Q: A glutamate sits just ahead of a run of valines on a helix of our target, a PABC domain-containing protein from Bilateria.

The target sequence is: MLAAAPPQEQKQMLGERLFPLIQTMHSNLAGKITGMLLEIDNSELLHMLESPESLRSKVDEAVVVLRAHHAKKEAAQKVGAVATATS

The starting nanobody is: QVQLVESGGRLVQTGGSLRLSCAASGDIPSIDLMGWFRQAPGKEREFVAAIEWDGDRTYYADSVAGRFTISRDNAKNTVALQMNSLKPEDTAIYYCAAYEILGEFNPTRYWGQGTQVTVSS

A model of the two together, with the target as the first chain:
């Protein structure tokens, strides 16, 4: 029973169920998106497993945050690598 | 520490257009991303659109892609949502959101109070 498992096992069980659903939406990012979504309370995660609309909205938001974070990180690395000369 | 104030919501006819605006104040340099969500009666709040604050990349939910356009004006600390070809299913309270993204997980998210958009048939 999910509720009887330690919290870490609960997250792993939910992640194993979420990952294939998320993979149908974003094949290359599914692992990262799943990890981001596992920060959500387990009761809400169970709802997302049963509601495609709820899952899609959370996945859309997660993708946006992930891509914005990656862009911010790349911008910081380019500033540090000042190989592009200023005119 | 970021405050958001939406404006522009009103009643419009099906097929009409509407422009929403959101003004940000407070800790503006901390904002990495701004966007819009909406909540229709009896439904959960859902993602609509987002724009990177210091870049030009935009994102749209499939249900609004091609009809809605998000834009920003950093001089005025505003983000706007141009909504065209409006349908009754676009009826919702629209919420502005801002994100402080310090890592991949658990970004700090700020919400506005919402603005009502009603699309009549």
């Amino acid at each position: 029973m999910l509720a009887a498992a330690p919290p870490q096992e609960q997250k792993q069980m939910l992640g194993e169920r979420l990952f294939p659903l998320i993979q149908t939406m974003h094949s290359n990012l599914a692992g990262k998106i799943t990890g981001m979504l596992l920060e959500i309370d387990n009761s809400e995660l169970l709802h997302m497993l049963e509601s495609p609309e709820s899952l899609r909205s959370k996945v859309d938001e997660a993708v946006v945050v992930l891509r914005a974070h990656h862009a911010k990180k790349e911008a910081a690395q380019k500033v540090g690598a000042v190989a592009t000369a200023t005119s | 520490q970021v405050q958001l104030v939406e404006s522009g919501g009103r009643l419009v006819q099906t097929g009409g257009s509407l422009r929403l605006s959101c003004a940000a104040s407070g800790d503006i340099p901390s904002i990495d991303l701004m966007g819009w969500f909406r909540q229709a009666p009896g439904k959960e709040r859902e993602f609509v659109a987002a724009i990177e604050w210091d870049g030009d990349r935009t994102y749209y939910a499939d249900s609004v892609a091609g009809r809605f356009t998000i834009s920003r004006d950093n001089a005025k600390n505003t983000v706007a949502l141009q909504m065209n070809s409006l349908k009754p299913e676009d009826t919702a309270i629209y919420y502005c959101a801002a994100y402080e993204i310090l890592g991949e997980f658990n970004p700090t998210r700020y919400w506005g109070q919402g603005t009502q958009v009603t699309v009549s048939s």

How do they meet?

A: That glutamate, target Glu61, meets binder Phe37, Tyr99 and Arg109, while binder Leu33 and Phe47 cover target Val64. Numbering is sequential along each chain, not an antibody scheme. All structures and outcomes here are computed and may differ from real binding.

Q: What does Ala50Thr + Ile101Phe do to the nanobody?

A: It underperforms badly in silico. In CDR2, Ala50 grazes target Val64; in CDR3, Ile101 rests on target Val65 and His69. The larger replacements may crowd the helix, but no reliable pose emerges. The start remains the incumbent, the design to beat.

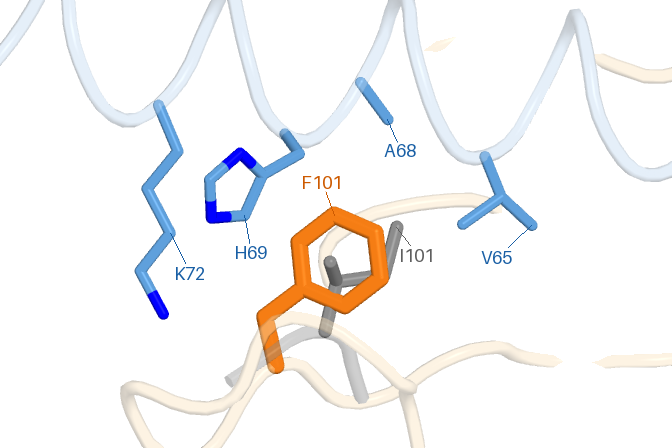
Ile101Phe near target Val65, Ala68, His69 and Lys72, with the old side chain gray, the new orange and target residues blue. Here and below, any dashes link polar atoms that lie close in one sampled model; a bond that most other predictions lack is treated as absent in the text.

Q: Tyr59Asp + Tyr99Thr?

A: The modelled interface deteriorates. Asp59 in CDR2 gains a salt bridge to target Arg67, but Thr99 in CDR3 loses tyrosine's hydrogen bond to target Glu61 and its packing against Val65, possibly the greater cost.

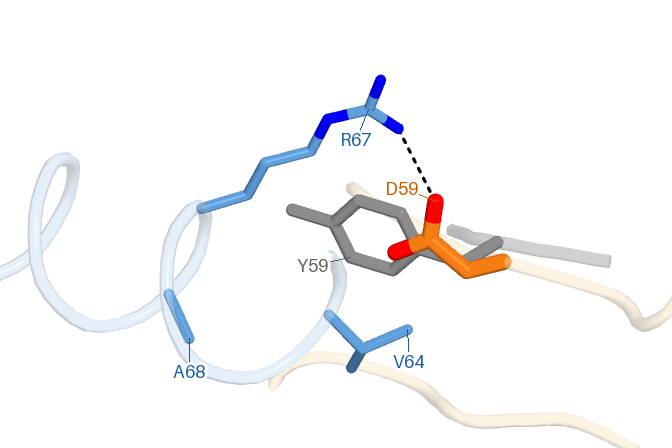
Tyr59Asp with target Val64, Arg67 and Ala68.

Q: Asp32Glu + Tyr59Glu + Glu104Leu + Asn106Ala?

A: This is predicted to destabilize the complex greatly. Glu32 in CDR1 keeps the salt bridge to target Lys72, and Glu59 adds one to Arg67. In CDR3, however, Leu104 trades a bridge to target Lys32 for contact with Met36, and Ala106 cannot hydrogen-bond to Glu39.

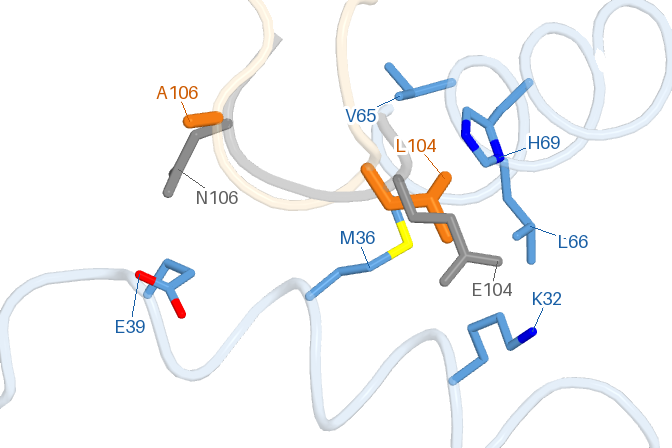
Glu104Leu and Asn106Ala near target Lys32, Met36, Glu39 and Leu66.

Q: Tyr59Met + Tyr99Asn + Ile101Leu + Glu104Leu?

A: It falls far behind in silico. The original residues engage target Val64, Glu61, Val65 and Lys32, respectively. The variant has no dependable placement, so blame cannot be assigned.

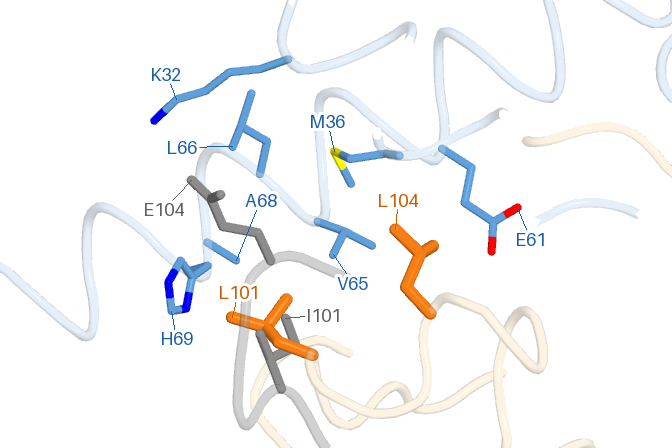
Glu104Leu and Ile101Leu, overlaid on the earlier pose, near target Lys32, Val65 and His69.

Q: Tyr99Ser alone?

A: The modelled interface deteriorates sharply, leaving no trustworthy pose. Serine retains a hydroxyl but probably lacks the reach to bond with target Glu61 and the ring to cover Val65.

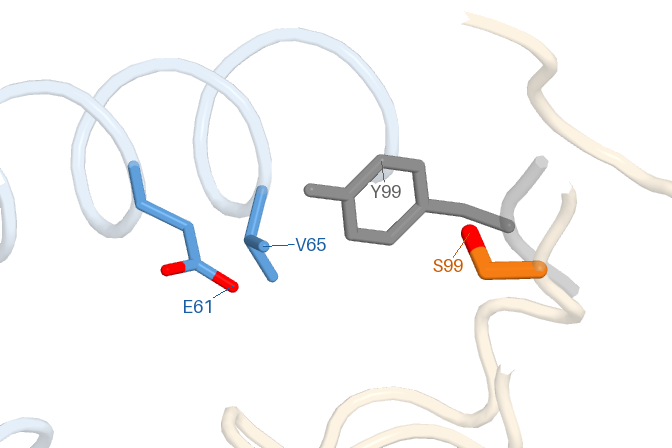
Tyr99Ser with target Glu61 and Val65.

Q: Phe105Val + Arg109Leu?

A: Strong destabilization is predicted, and the binding mode becomes uncertain. Both sit in CDR3: the substitutions remove a ring lying over target Gly35 and Met36 and the positive charge paired with target Glu61.

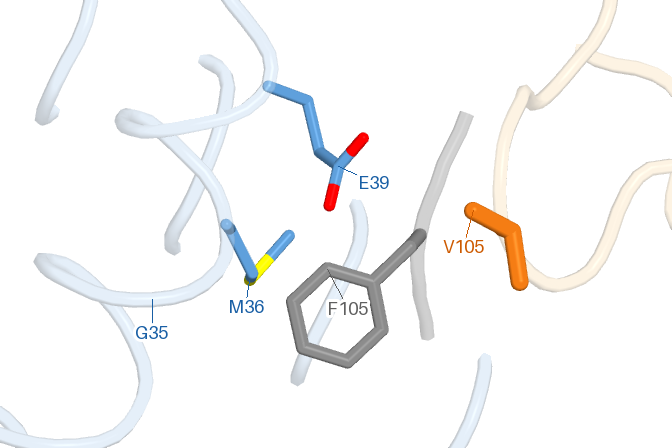
Phe105Val, overlaid on the earlier pose, with target Gly35, Met36 and Glu39.

Q: Asp32Glu + Tyr59Trp + Phe105Leu + Asn106Gln?

A: The design underperforms in silico. Glu32 loses the salt bridge to target Lys72, Trp59 leaves Arg67, Leu105 only skims Lys32 and Met36, and Gln106 drops the hydrogen bond to Glu39. Similar chemistry evidently need not preserve contact geometry.

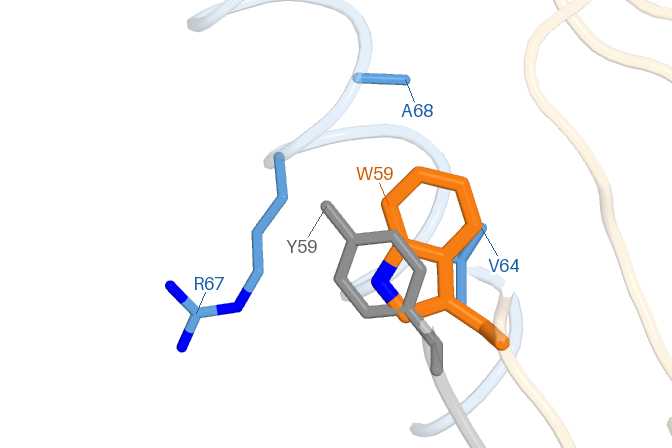
Tyr59Trp with target Val64, Arg67 and Ala68.

Q: Arg57Glu + Glu104Thr?

A: The modelled interface deteriorates. In CDR2, Arg57 brushes target Arg67, yet the oppositely charged Glu57 finds no partner. The shorter Thr104 gives up target Lys32 and Leu66, which may explain the decline.

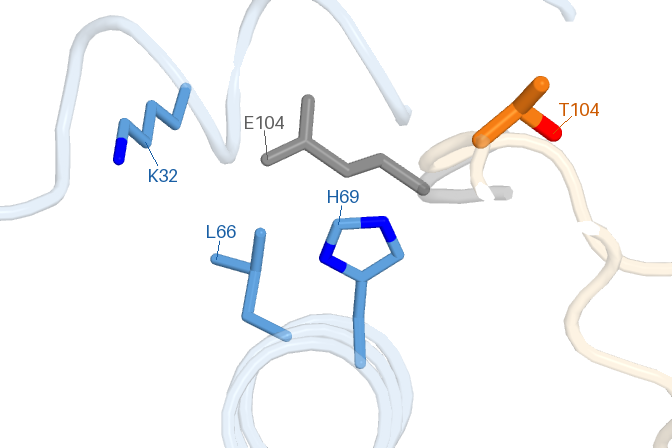
Glu104Thr with target Lys32, Leu66 and His69.

Q: Phe105Ala by itself?

A: It roughly ties in silico, so the incumbent stays. Contact with target Gly35 and Met36 disappears, while the backbone of binder Gly103 gains a hydrogen bond to target His69. The ring seems dispensable here.

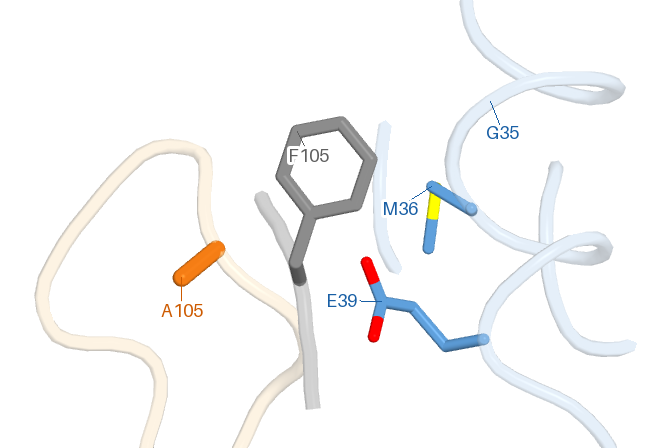
Phe105Ala with target Gly35, Met36 and Glu39.

Q: Asp54Asn + Phe105Ser?

A: This outperforms the start in silico and becomes the incumbent. Position 54, in CDR2, has no lasting target contact before or after, and Ser105 lets go of target Gly35 and Met36. The contacts do not explain the gain.

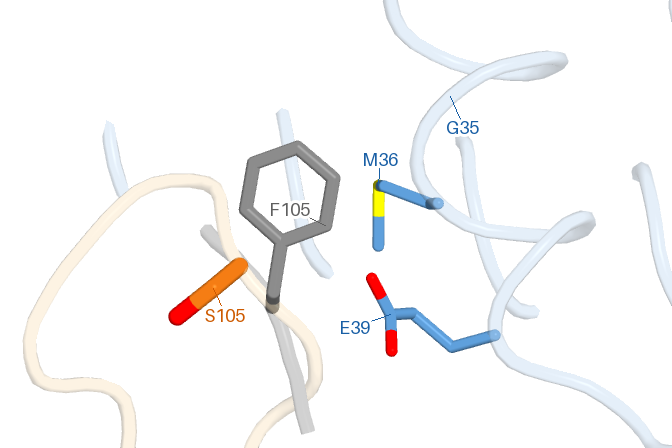
Phe105Ser with target Gly35, Met36 and Glu39.

Q: Gly103Ser + Asn106Asp?

A: Predicted stability is about unchanged, and neither is kept. Ser103 in CDR3 grazes target His69 as glycine does. Asp106 loses contact with target Glu39, perhaps through charge repulsion.

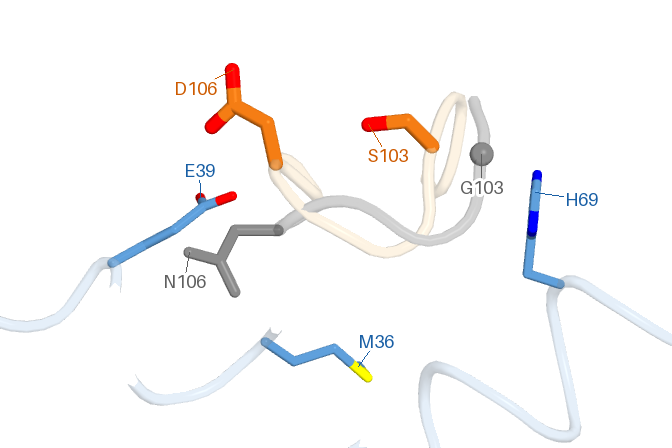
Asn106Asp and Gly103Ser with target Met36, Glu39 and His69.

Q: Pro107Tyr?

A: It is predicted to stabilize the complex and joins the incumbent. Both CDR3 residues lean on target Val65, but the broader ring may cover it better, or losing proline may relax the loop. Binder Asn106 parts from target Glu39.

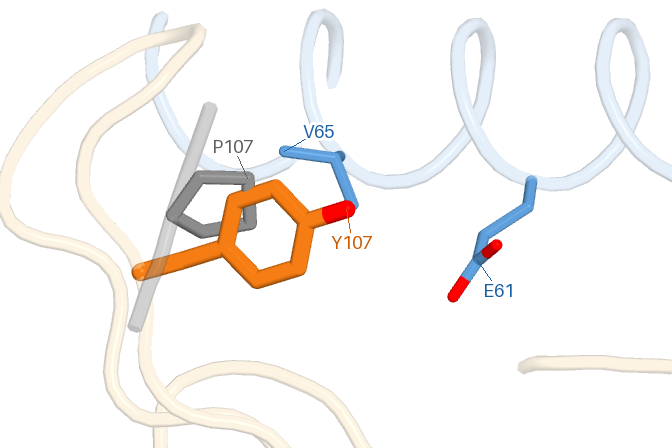
Pro107Tyr with target Glu61 and Val65.

Q: Pro29Phe + Glu52Leu + Asn54Arg + Gly103Thr?

A: It underperforms in silico, for reasons the contacts leave unclear. Positions 29, in CDR1, and 54 remain unengaged. Leu52 in CDR2 meets target Ala68 as glutamate does, and Thr103 only skims His69.

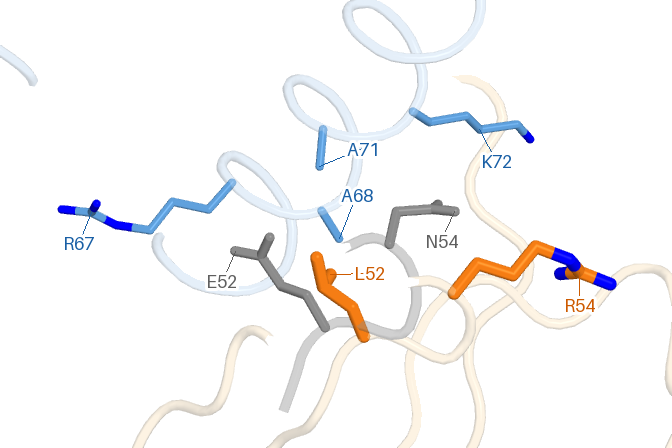
Glu52Leu and Asn54Arg near target Arg67, Ala68 and Lys72.

Q: Arg57Gln + Ile101Leu + Gly103Phe + Tyr107Leu?

A: The modelled interface deteriorates severely. Leu107 stays on target Val65, but Leu101 shifts from Val65 to Ala68, and Gln57 and Phe103 lose their contacts. Binder Glu104 also leaves target Lys32 and Leu66, suggesting a displaced CDR3.

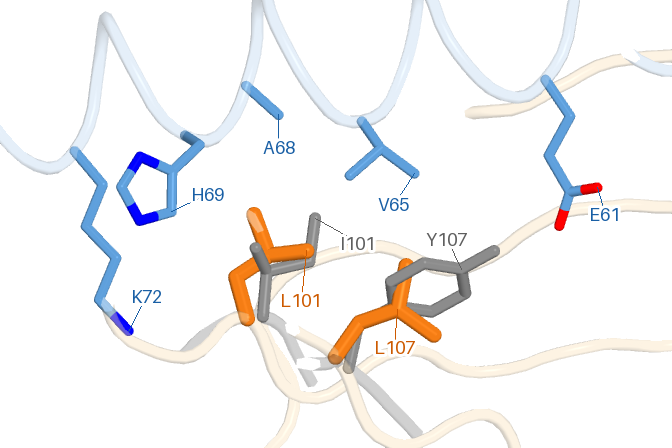
Ile101Leu and Tyr107Leu near target Val65, Ala68 and His69.

Q: Leu33Phe + Glu52Asp + Arg57Ile + Leu102Met?

A: Destabilization is predicted, plausibly from thinner coverage of the helix. Phe33 in CDR1 keeps target Val64 and Ala68 but misses Val65. Asp52 leaves Ala68, Ile57 leaves Arg67, and Met102 in CDR3 stays peripheral.

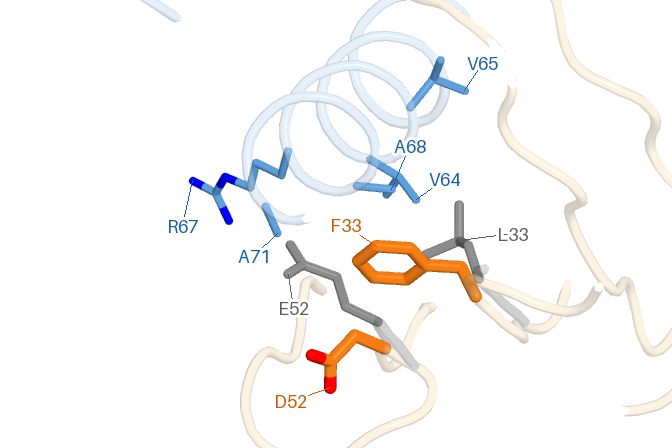
Leu33Phe and Glu52Asp near target Val64, Val65 and Ala68.

Q: Asn54Arg + Arg57Ser + Leu102Pro + Gly103Ser?

A: It underperforms by a wide margin in silico. Arg54 touches nothing steadily, Ser57 leaves target Arg67, and binder Glu104 slips off target His69. Pro102 and Ser103 still graze His69, though proline might distort the loop.

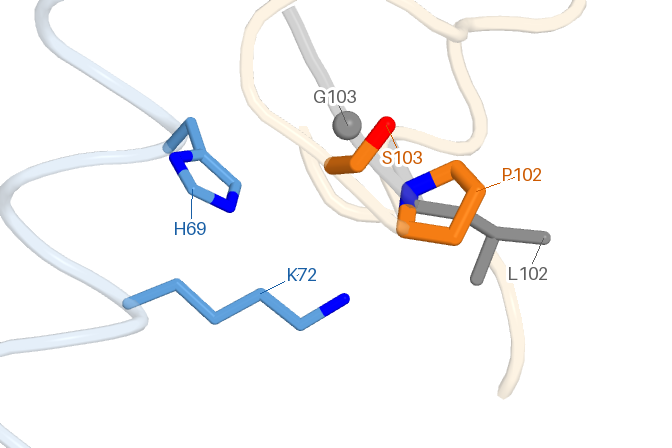
Leu102Pro and Gly103Ser with target His69 and Lys72.

Q: Arg57Ser + Ser105Tyr?

A: The modelled interface deteriorates. Tyr105 covers target Gly35 and Met36, while Ser57 sheds both arginine's packing and its like-charge encounter with target Arg67. Restoring a ring is apparently not enough.

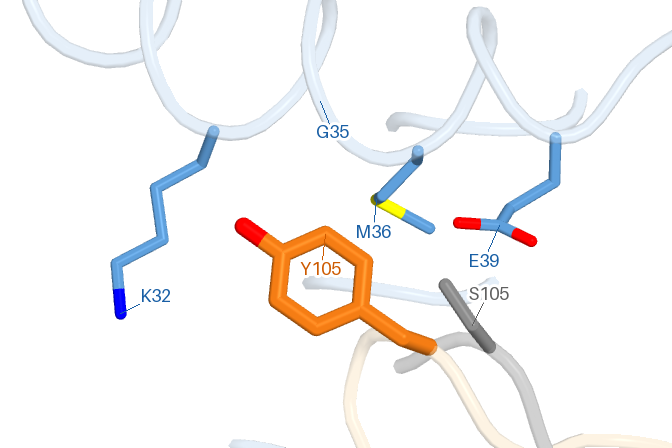
Ser105Tyr with target Lys32, Gly35, Met36 and Glu39.

Q: Arg57Ser + Gly103Ser + Glu104Arg + Ser105Phe?

A: This outperforms the incumbent in silico and replaces it. Binder Ser57 now hydrogen-bonds to target Arg67, Phe105 spans Gly35, Met36 and Glu39, and Ser103 brushes His69. Arg104 forfeits the salt bridge and sits near the like-charged target Lys32, yet its long chain still lies against Met36 and Leu66. No substitution can be credited alone.

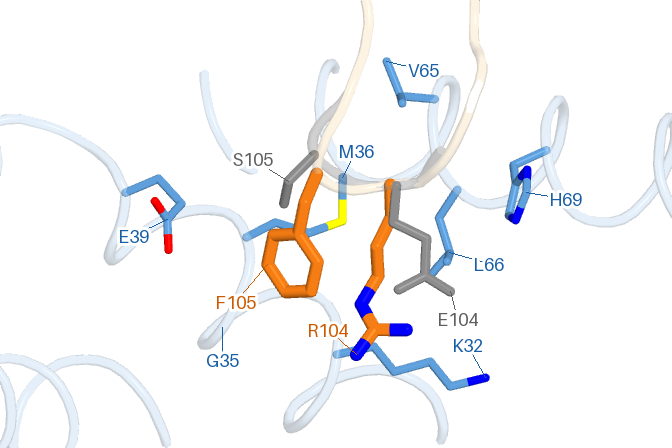
Glu104Arg and Ser105Phe near target Lys32, Met36, Glu39 and Leu66.

Q: Which design is best overall?

A: That one, which far outperforms the start in silico and has a confidently modelled interface. It carries Asp54Asn + Arg57Ser + Gly103Ser + Glu104Arg + Pro107Tyr, with Phe105 restored.

Its sequence is: QVQLVESGGRLVQTGGSLRLSCAASGDIPSIDLMGWFRQAPGKEREFVAAIEWNGDSTYYADSVAGRFTISRDNAKNTVALQMNSLKPEDTAIYYCAAYEILSRFNYTRYWGQGTQVTVSS

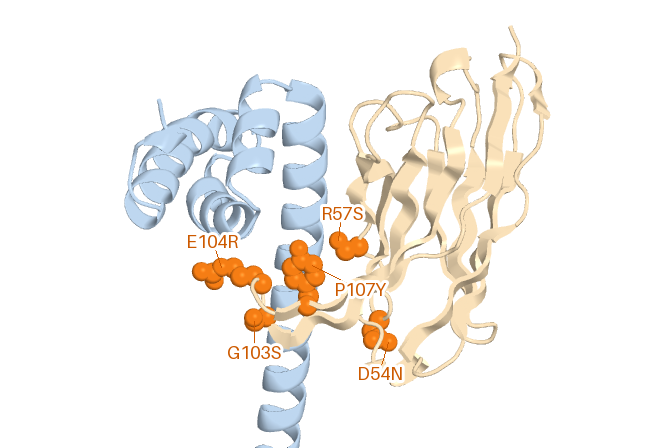
The final complex, target pale blue and binder pale orange, with side chains that differ from the start as orange spheres.

Q: What does this target want from a binder?

A: The predictions favor nonpolar cover over target Val64, Val65 and Ala68, ringed by polar partners. The clearest evidence supports binder Tyr99, reaching target Glu61 and Val65, and Tyr107, also on Val65. Aliphatic Leu33 and Ile101, aromatic Tyr59, Arg109 opposite target Glu61 and Asp32 opposite target Lys72 look worth keeping, though they change only in combinations. Framework Phe37, Glu44 and Phe47 add untested contacts.

A long side chain at binder 104 seems to suit target Leu66, with either charge possible. Position 105 can be small or phenylalanine, and serine at 57 helps only in some company, if at all. The predictions argue against shrinking Tyr99, and more tentatively against proline at 102, bulk at 103, or trading Tyr59 for a salt bridge.